Designing a nanobody against a TNT 1-94 Pol polyprotein

An aspartate stands on a helix of the target, offering a negative charge beside a patch of leucines. The target is the retrovirus-related Pol polyprotein from transposon TNT 1-94 of Pentapetalae, possibly just one domain of it, and the binder is a nanobody. Every structure and every effect on binding here is computed, not measured.

The target sequence: MSSYKFDIDKFNGSNDFTLWKLKMKAVLVHQGCAAALEAADKLRITMTDDEKKAMLEKAHSLILLSLTDEVLREVSEETTAAGMWKMLEDKFP

The starting nanobody: EVQLVESGGGVVQPGGSLRLSCVASRILSRYNLMAWYRQTPGNQRDWLATITSLGFADYADSVKGRFTVSRDNAKNTVYLQMNSLRPEDTALYYCRDRGGGYWGQGTLVTVSS

Backbone model:
Amino acid sequence: MSSYKFDIDKFNGSNDFTLWKLKMKAVLVHQGCAAALEAADKLRITMTDDEKKAMLEKAHSLILLSLTDEVLREVSEETTAAGMWKMLEDKFP
Amino acid sequence: EVQLVESGGGVVQPGGSLRLSCVASRILSRYNLMAWYRQTPGNQRDWLATITSLGFADYADSVKGRFTVSRDNAKNTVYLQMNSLRPEDTALYYCRDRGGGYWGQGTLVTVSS
């Protein structure tokens, strides 16, 4: 089992958020889980509930790995990738 | 209350291997995001590796390729497999619940020639 590894600088709250978002989205696309950032009603109708859950959890894990502790504390209440993404956009315009 | 207990430290020759364990009494953090750090005297704790609840992992460049983090969620345990050990790996090794900010007591690893 190969581990996920894309050399993305972690988002620390002070570095280029727009660039980090672009790179993070590219990782999520590569991993097949970019749809996790969208509203649940926009997910593909051909996915089973189990497939949707796995995709959503994968996206959430990958975003968590790309955050420093300082930023993690700012989004620690969000249990979904979409919620975390929105909270990051709200806090770091 | 979360308690984290590391074990598996010891004395090993250069080139050797050790496997550390970290047992949690329970997981309080919603993220269940666990990490390993190490500390040498007079220095801050250095981050080594992080693992998510699903087993996705990231590593510091200094240990990439030599150390592997893994977990057994049924046992609330996180492992650090350390291979190709060097004298500079000598340190007190800590596990941490990154979501809750909790630390273990540490386990000592000594790599001596």
């Amino acid at each position: 089992m190969s581990s996920y590894k894309f050399d993305i600088d972690k988002f620390n709250g002070s570095n280029d958020f727009t660039l980090w978002k672009l790179k993070m989205k590219a990782v999520l696309v590569h991993q097949g889980c970019a749809a996790a950032l969208e509203a649940a009603d926009k997910l593909r109708i051909t996915m089973t509930d189990d497939e949707k859950k796995a995709m959503l959890e994968k996206a959430h894990s990958l975003i968590l790995l790309s955050l420093t502790d300082e930023v993690l504390r700012e989004v620690s209440e969000e249990t979904t990738a979409a919620g975390m993404w929105k909270m990051l956009e709200d806090k770091f315009p | 209350e979360v308690q984290l207990v590391e074990s598996g430290g010891g004395v090993v020759q250069p080139g050797g291997s050790l496997r550390l364990s970290c047992v949690a009494s329970r997981i309080l953090s919603r993220y269940n995001l666990m990490a390993w750090y190490r500390q040498t005297p007079g220095n801050q704790r250095d981050w080594l590796a992080t693992i998510t609840s699903l087993g996705f992992a990231d590593y510091a460049d200094s240990v990439k390729g030599r150390f592997t983090v893994s977990r057994d969620n049924a046992k609330n345990t996180v492992y650090l497999q350390m291979n190709s050990l060097r004298p500079e790996d000598t340190a007190l090794y800590y596990c941490r619940d990154r979501g809750g900010g909790y630390w273990g007591q540490g386990t000592l690893v000594t790599v001596s020639s």

Numbering runs sequentially along each chain, without an antibody scheme. Substituted residues always belong to the binder, and the partners they touch belong to the target.

What happens in CDR2 with phenylalanine in place of Thr52 and isoleucine in place of Leu54? Thr52 hydrogen-bonds to the target's Ser61 and rests against Leu65, while Leu54 touches Glu57. The design ranks far worse, with no reliable pose. The ring may crowd the helix, though neither substitution is tested alone.

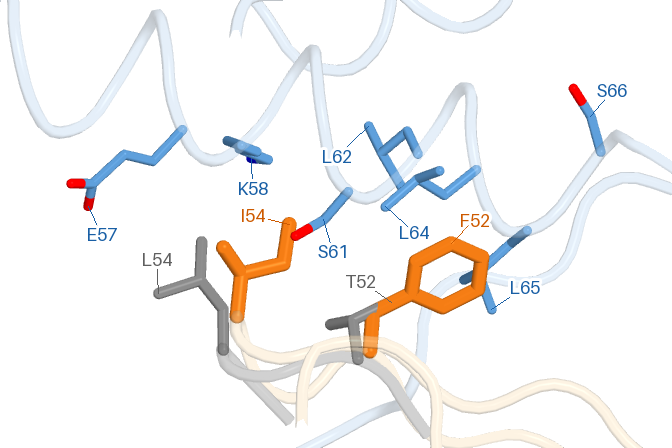
Phe52 and Ile54 overlaid on the earlier pose near Glu57, Ser61 and Leu65, with old side chains gray, new ones orange and target residues blue. The close-ups each come from a single predicted structure, whose polar contacts are dashed; the description keeps to bonds found in a majority of the models.

How about arginine in place of Thr50, which lies against the target's Leu65? Predicted affinity is far lower, and the binder's placement becomes uncertain. A long, charged side chain probably suits this greasy spot poorly.

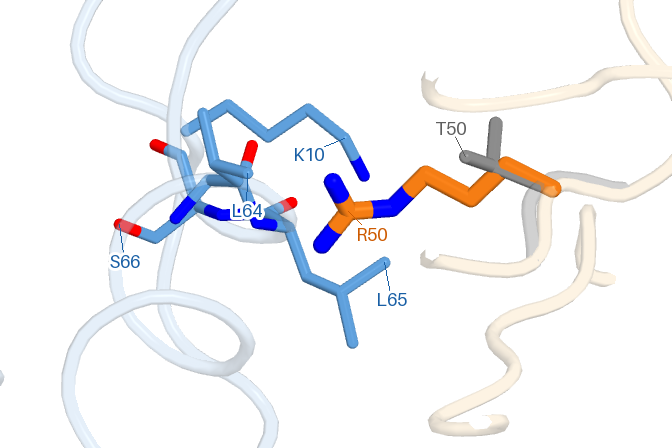
Arg50 overlaid on the earlier pose near target Lys10 and Leu65.

What of phenylalanine in place of Tyr31, with tyrosine in place of Leu54? Tyr31, in CDR1, touches His60, Leu64, Leu72 and Ser76 and hydrogen-bonds to the backbone of Val75, Ser76 and Glu78; Leu54 meets Glu57. Computed binding goes up, and this becomes the current lead. Phe31 rests on Ser76 without those hydrogen bonds, while Tyr54 reaches both Glu57 and His60. Broader aromatic packing at 54 may help, but the credit belongs to the pair.

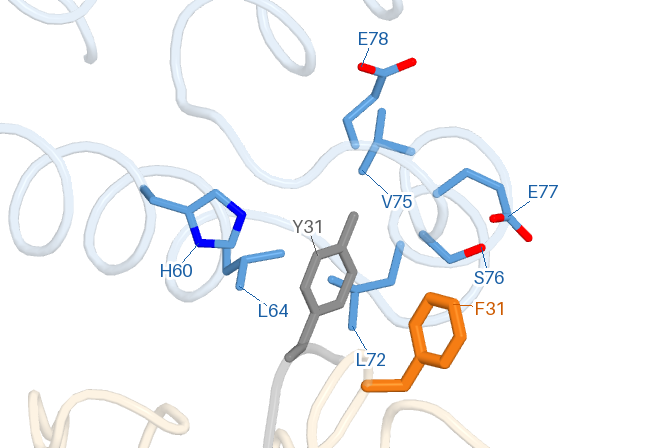
Phenylalanine in place of Tyr31, near target His60, Ser76 and Glu78.

What does tyrosine in place of Arg98 do? This CDR3 arginine forms a salt bridge with Asp69, hydrogen-bonds to the Leu67 backbone and touches Leu72. Predicted affinity decreases sharply, and no dependable pose emerges. A neutral ring presumably cannot replace the charge pairing.

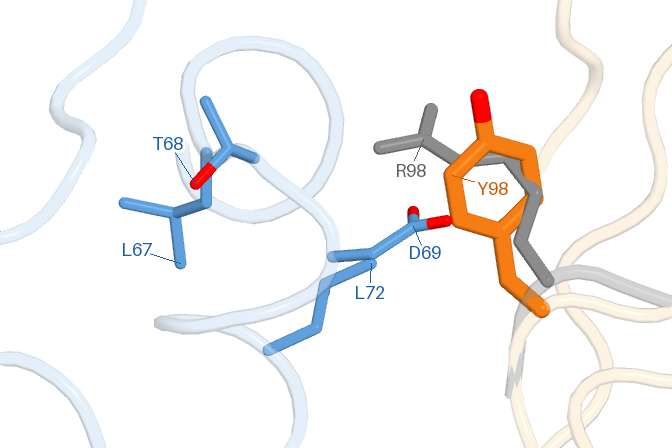
Tyr98 overlaid on the earlier pose near target Leu67 and Asp69.

And leucine in place of both Phe56 and Asp58? In CDR2, the ring lies against the target's Lys58 and Ser61, and the acid pairs with Lys10. The variant ranks far worse and cannot be placed with confidence. Losing the salt bridge is one plausible cause.

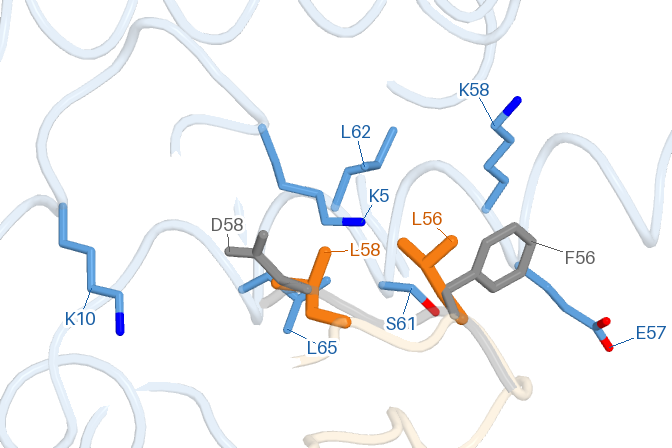
Leucines in place of Phe56 and Asp58, near target Lys10, Lys58 and Ser61.

How does aspartate fare in place of Leu33, a CDR1 residue now touching Leu72? Computed binding goes down steeply, leaving the pose unresolved. The likely cost is stripping water from a charge beside a hydrophobic surface.

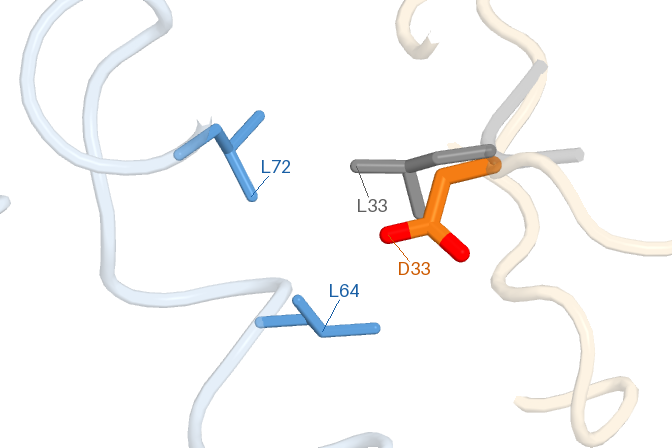
Asp33 overlaid on the earlier pose near target Leu64 and Leu72.

What follows from valine in place of Phe56, the ring against the target's Lys58 and Ser61? Predicted affinity is lower. Valine keeps Ser61 and picks up Leu65 but no longer reaches Lys58, suggesting that the ring's reach is useful.

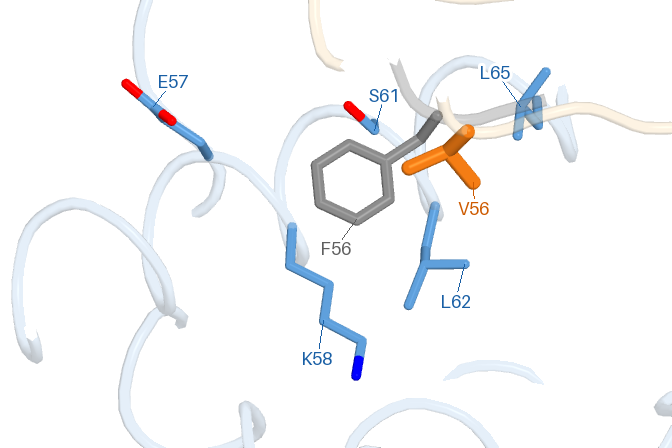
Valine in place of Phe56, near target Lys58, Ser61 and Leu65.

What about asparagine in place of Asp58, the partner of the target's Lys10? The design ranks far worse, without a trustworthy pose. Asparagine has nearly the same shape but is neutral, so the charge appears to matter.

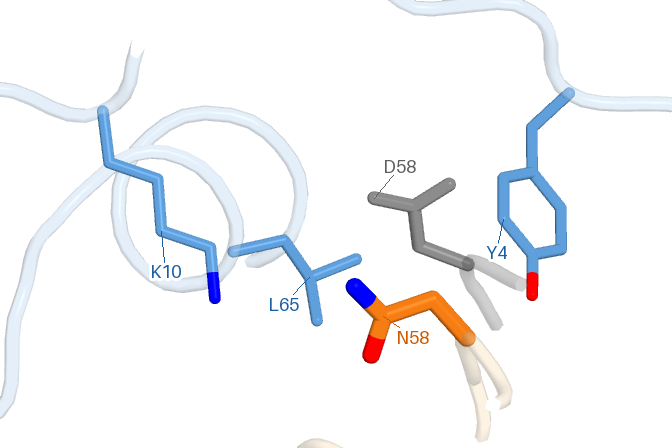
Asparagine in place of Asp58, near target Tyr4, Lys10 and Leu65.

Where do we land with tryptophan in place of Phe56 and methionine in place of Asp58? These again alter the packing against Lys58 and Ser61 and the bridge to Lys10. Predicted affinity decreases greatly, and the pose is uncertain. Removing the acid could suffice to explain this, so we learn little about tryptophan.

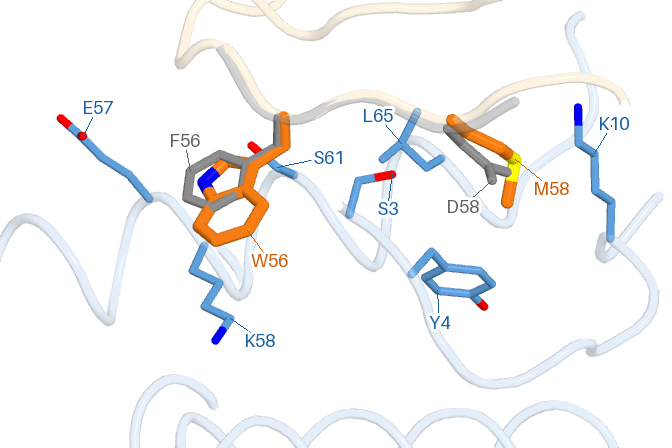
Trp56 and Met58 substitutions near target Tyr4, Lys10 and Lys58.

What comes of threonine in place of Gly99, a CDR3 residue with no lasting target contact? Predicted affinity increases, and the substitution joins the current lead. Thr99 makes a backbone hydrogen bond to Arg73. Being less flexible than glycine, it may hold the loop in a suitable shape.

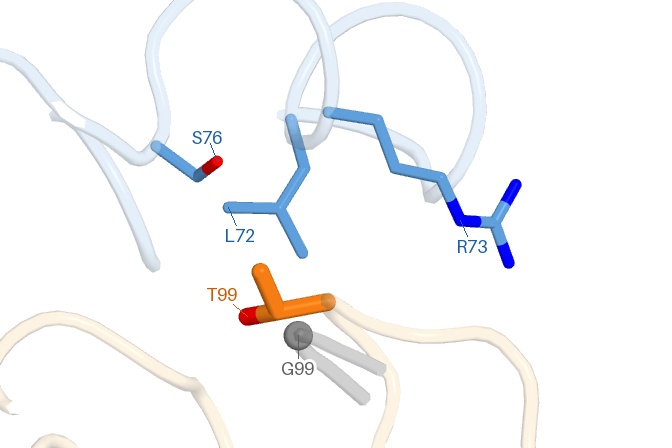
Threonine in place of Gly99, near target Leu72, Arg73 and Ser76.

How about leucine in place of Asp58, which in this lead only grazes Tyr4 and Leu65? Computed binding goes far down, with no credible pose. Those faint contacts do not explain it, though the Lys10 bridge seen earlier might.

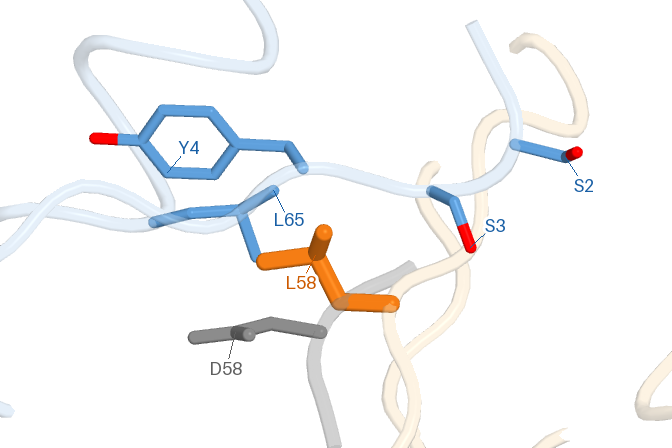
Leucine in place of Asp58, near target Tyr4 and Leu65.

What happens with methionine in place of Tyr59 and serine in place of Arg96? Tyr59 touches Ser3, while Arg96 pairs with Asp69 and sits near the similarly charged Arg73. The pair ranks far worse, and its placement is unreliable. The lost salt bridge may outweigh any relief from repulsion, but the two substitutions cannot be separated.

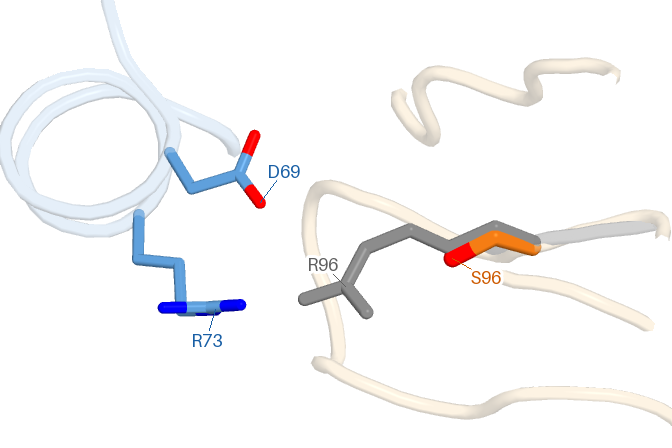
Ser96 overlaid on the earlier pose near target Asp69 and Arg73.

And serine in place of Thr52, which hydrogen-bonds to Ser61 and touches both it and Leu65? Predicted affinity is higher, making this the current lead. Serine keeps the Ser61 interactions and gives up Leu65. Elsewhere, the binder's Lys64 gains contact with the target's Lys5, and the binder's Leu33 leaves the target's Leu72. Dropping a methyl group may let the nanobody settle differently.

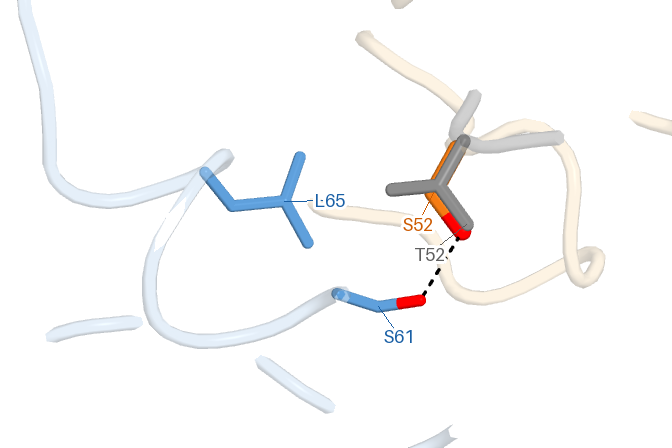
Serine in place of Thr52, near target Ser61 and Leu65.

What does glutamine do in place of Arg98? The arginine now bridges to Asp69, bonds to the Leu67 backbone and makes a backbone hydrogen bond to Arg73. Predicted affinity is much lower. Glutamine hydrogen-bonds to Asp69 and retains Arg73 but loses Leu67, while the binder's Asp58 and Lys64 part from the target's Lys10 and Lys5. A neutral hydrogen bond seems a poor substitute for the salt bridge.

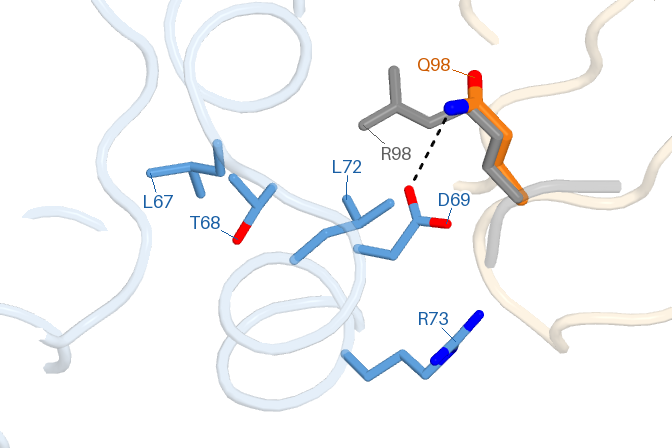
Glutamine in place of Arg98, near target Leu67, Asp69 and Arg73.

What of tyrosine in place of both Phe56 and Arg98? Phe56 now touches Tyr4, Lys58 and Ser61, and Arg98 engages Leu67, Asp69 and Arg73. The design ranks far worse and has no convincing pose. Tyrosine at 98 did likewise alone, so the added hydroxyl at 56 need not be responsible.

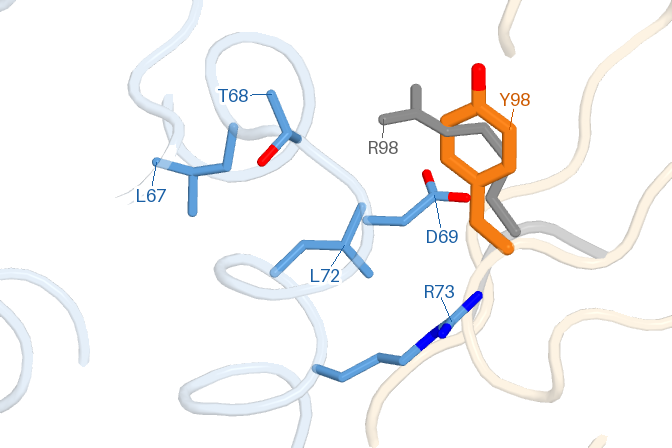
Tyr98 overlaid on the earlier pose near target Asp69 and Arg73.

How does serine fare in place of Arg98, with those same partners Leu67, Asp69 and Arg73? Computed binding goes down markedly. Only the backbone bond to Arg73 survives at this position, and the binder's Asp58 loses its bridge to Lys10. A short, neutral residue here apparently unsettles distant contacts too.

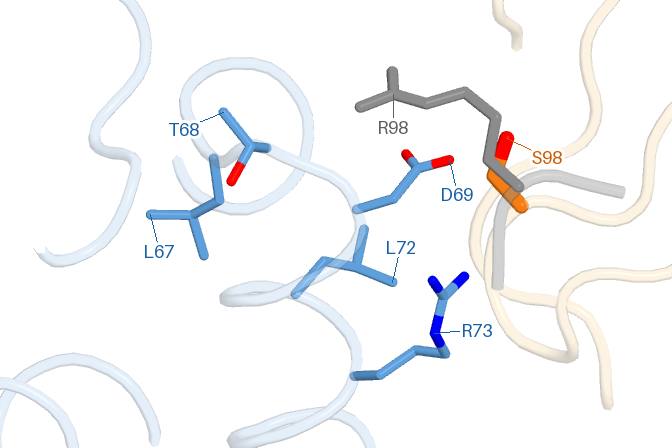
Serine in place of Arg98, near target Leu67, Asp69 and Arg73.

What about tryptophan in place of Ala57, with leucine in place of Arg98? Ala57 just brushes Tyr4, while Arg98 holds Leu67, Asp69 and Arg73. Predicted affinity decreases steeply, and the pose is in doubt. Losing the arginine is probably enough, leaving tryptophan's effect unknown.

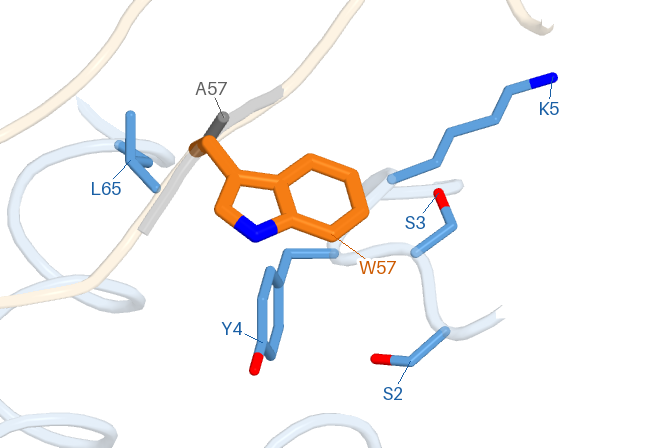
Trp57 overlaid on the earlier pose near target Tyr4 and Lys5.

What follows from glutamine in place of Ser52, which touches and hydrogen-bonds to the target's Ser61? The variant ranks far worse, with no settled placement. Space seems tight here, which would also fit serine outranking threonine and the earlier result involving phenylalanine.

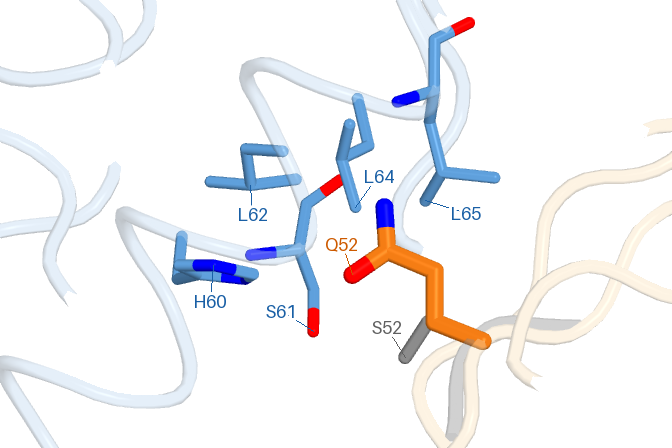
Gln52 overlaid on the earlier pose near target Ser61 and Leu65.

The best design overall carries Phe31, Ser52, Tyr54 and Thr99. It ranks far better than the start, and its interface is confidently predicted.

Its sequence: EVQLVESGGGVVQPGGSLRLSCVASRILSRFNLMAWYRQTPGNQRDWLATISSYGFADYADSVKGRFTVSRDNAKNTVYLQMNSLRPEDTALYYCRDRTGGYWGQGTLVTVSS

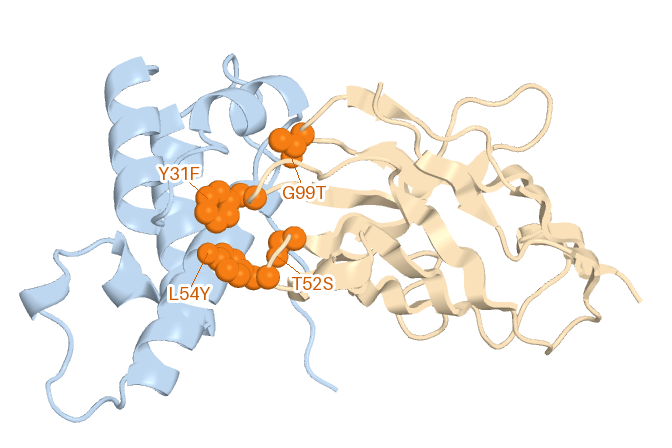
The final complex, with the target pale blue, the binder pale orange and side chains that differ from the start as orange spheres.

So what does this target want from a binder? The predictions favor matched charges: arginine at binder position 98 for the target's Asp69 and Leu67 backbone, and aspartate at 58 for its Lys10. The binder's Arg96 also pairs with Asp69, though it is never changed alone, and its framework Asp61 makes an untested salt bridge with the target's Lys5.

Between these anchors, the predictions favor uncharged residues of fitting size. The binder's Leu33 and Thr50 cover the leucine patch, a small serine at 52 bonds to the target's Ser61, and phenylalanine outranks valine at 56. The binder's Phe31 and Tyr54, favored as a pair, both meet the target's His60, while its Thr99 lies against Leu72 and bonds through the backbone to Arg73. The changes to avoid, by these predictions, are neutralizing binder positions 58 or 98, putting charge against the leucine patch from 33 or 50, and adding bulk at 52.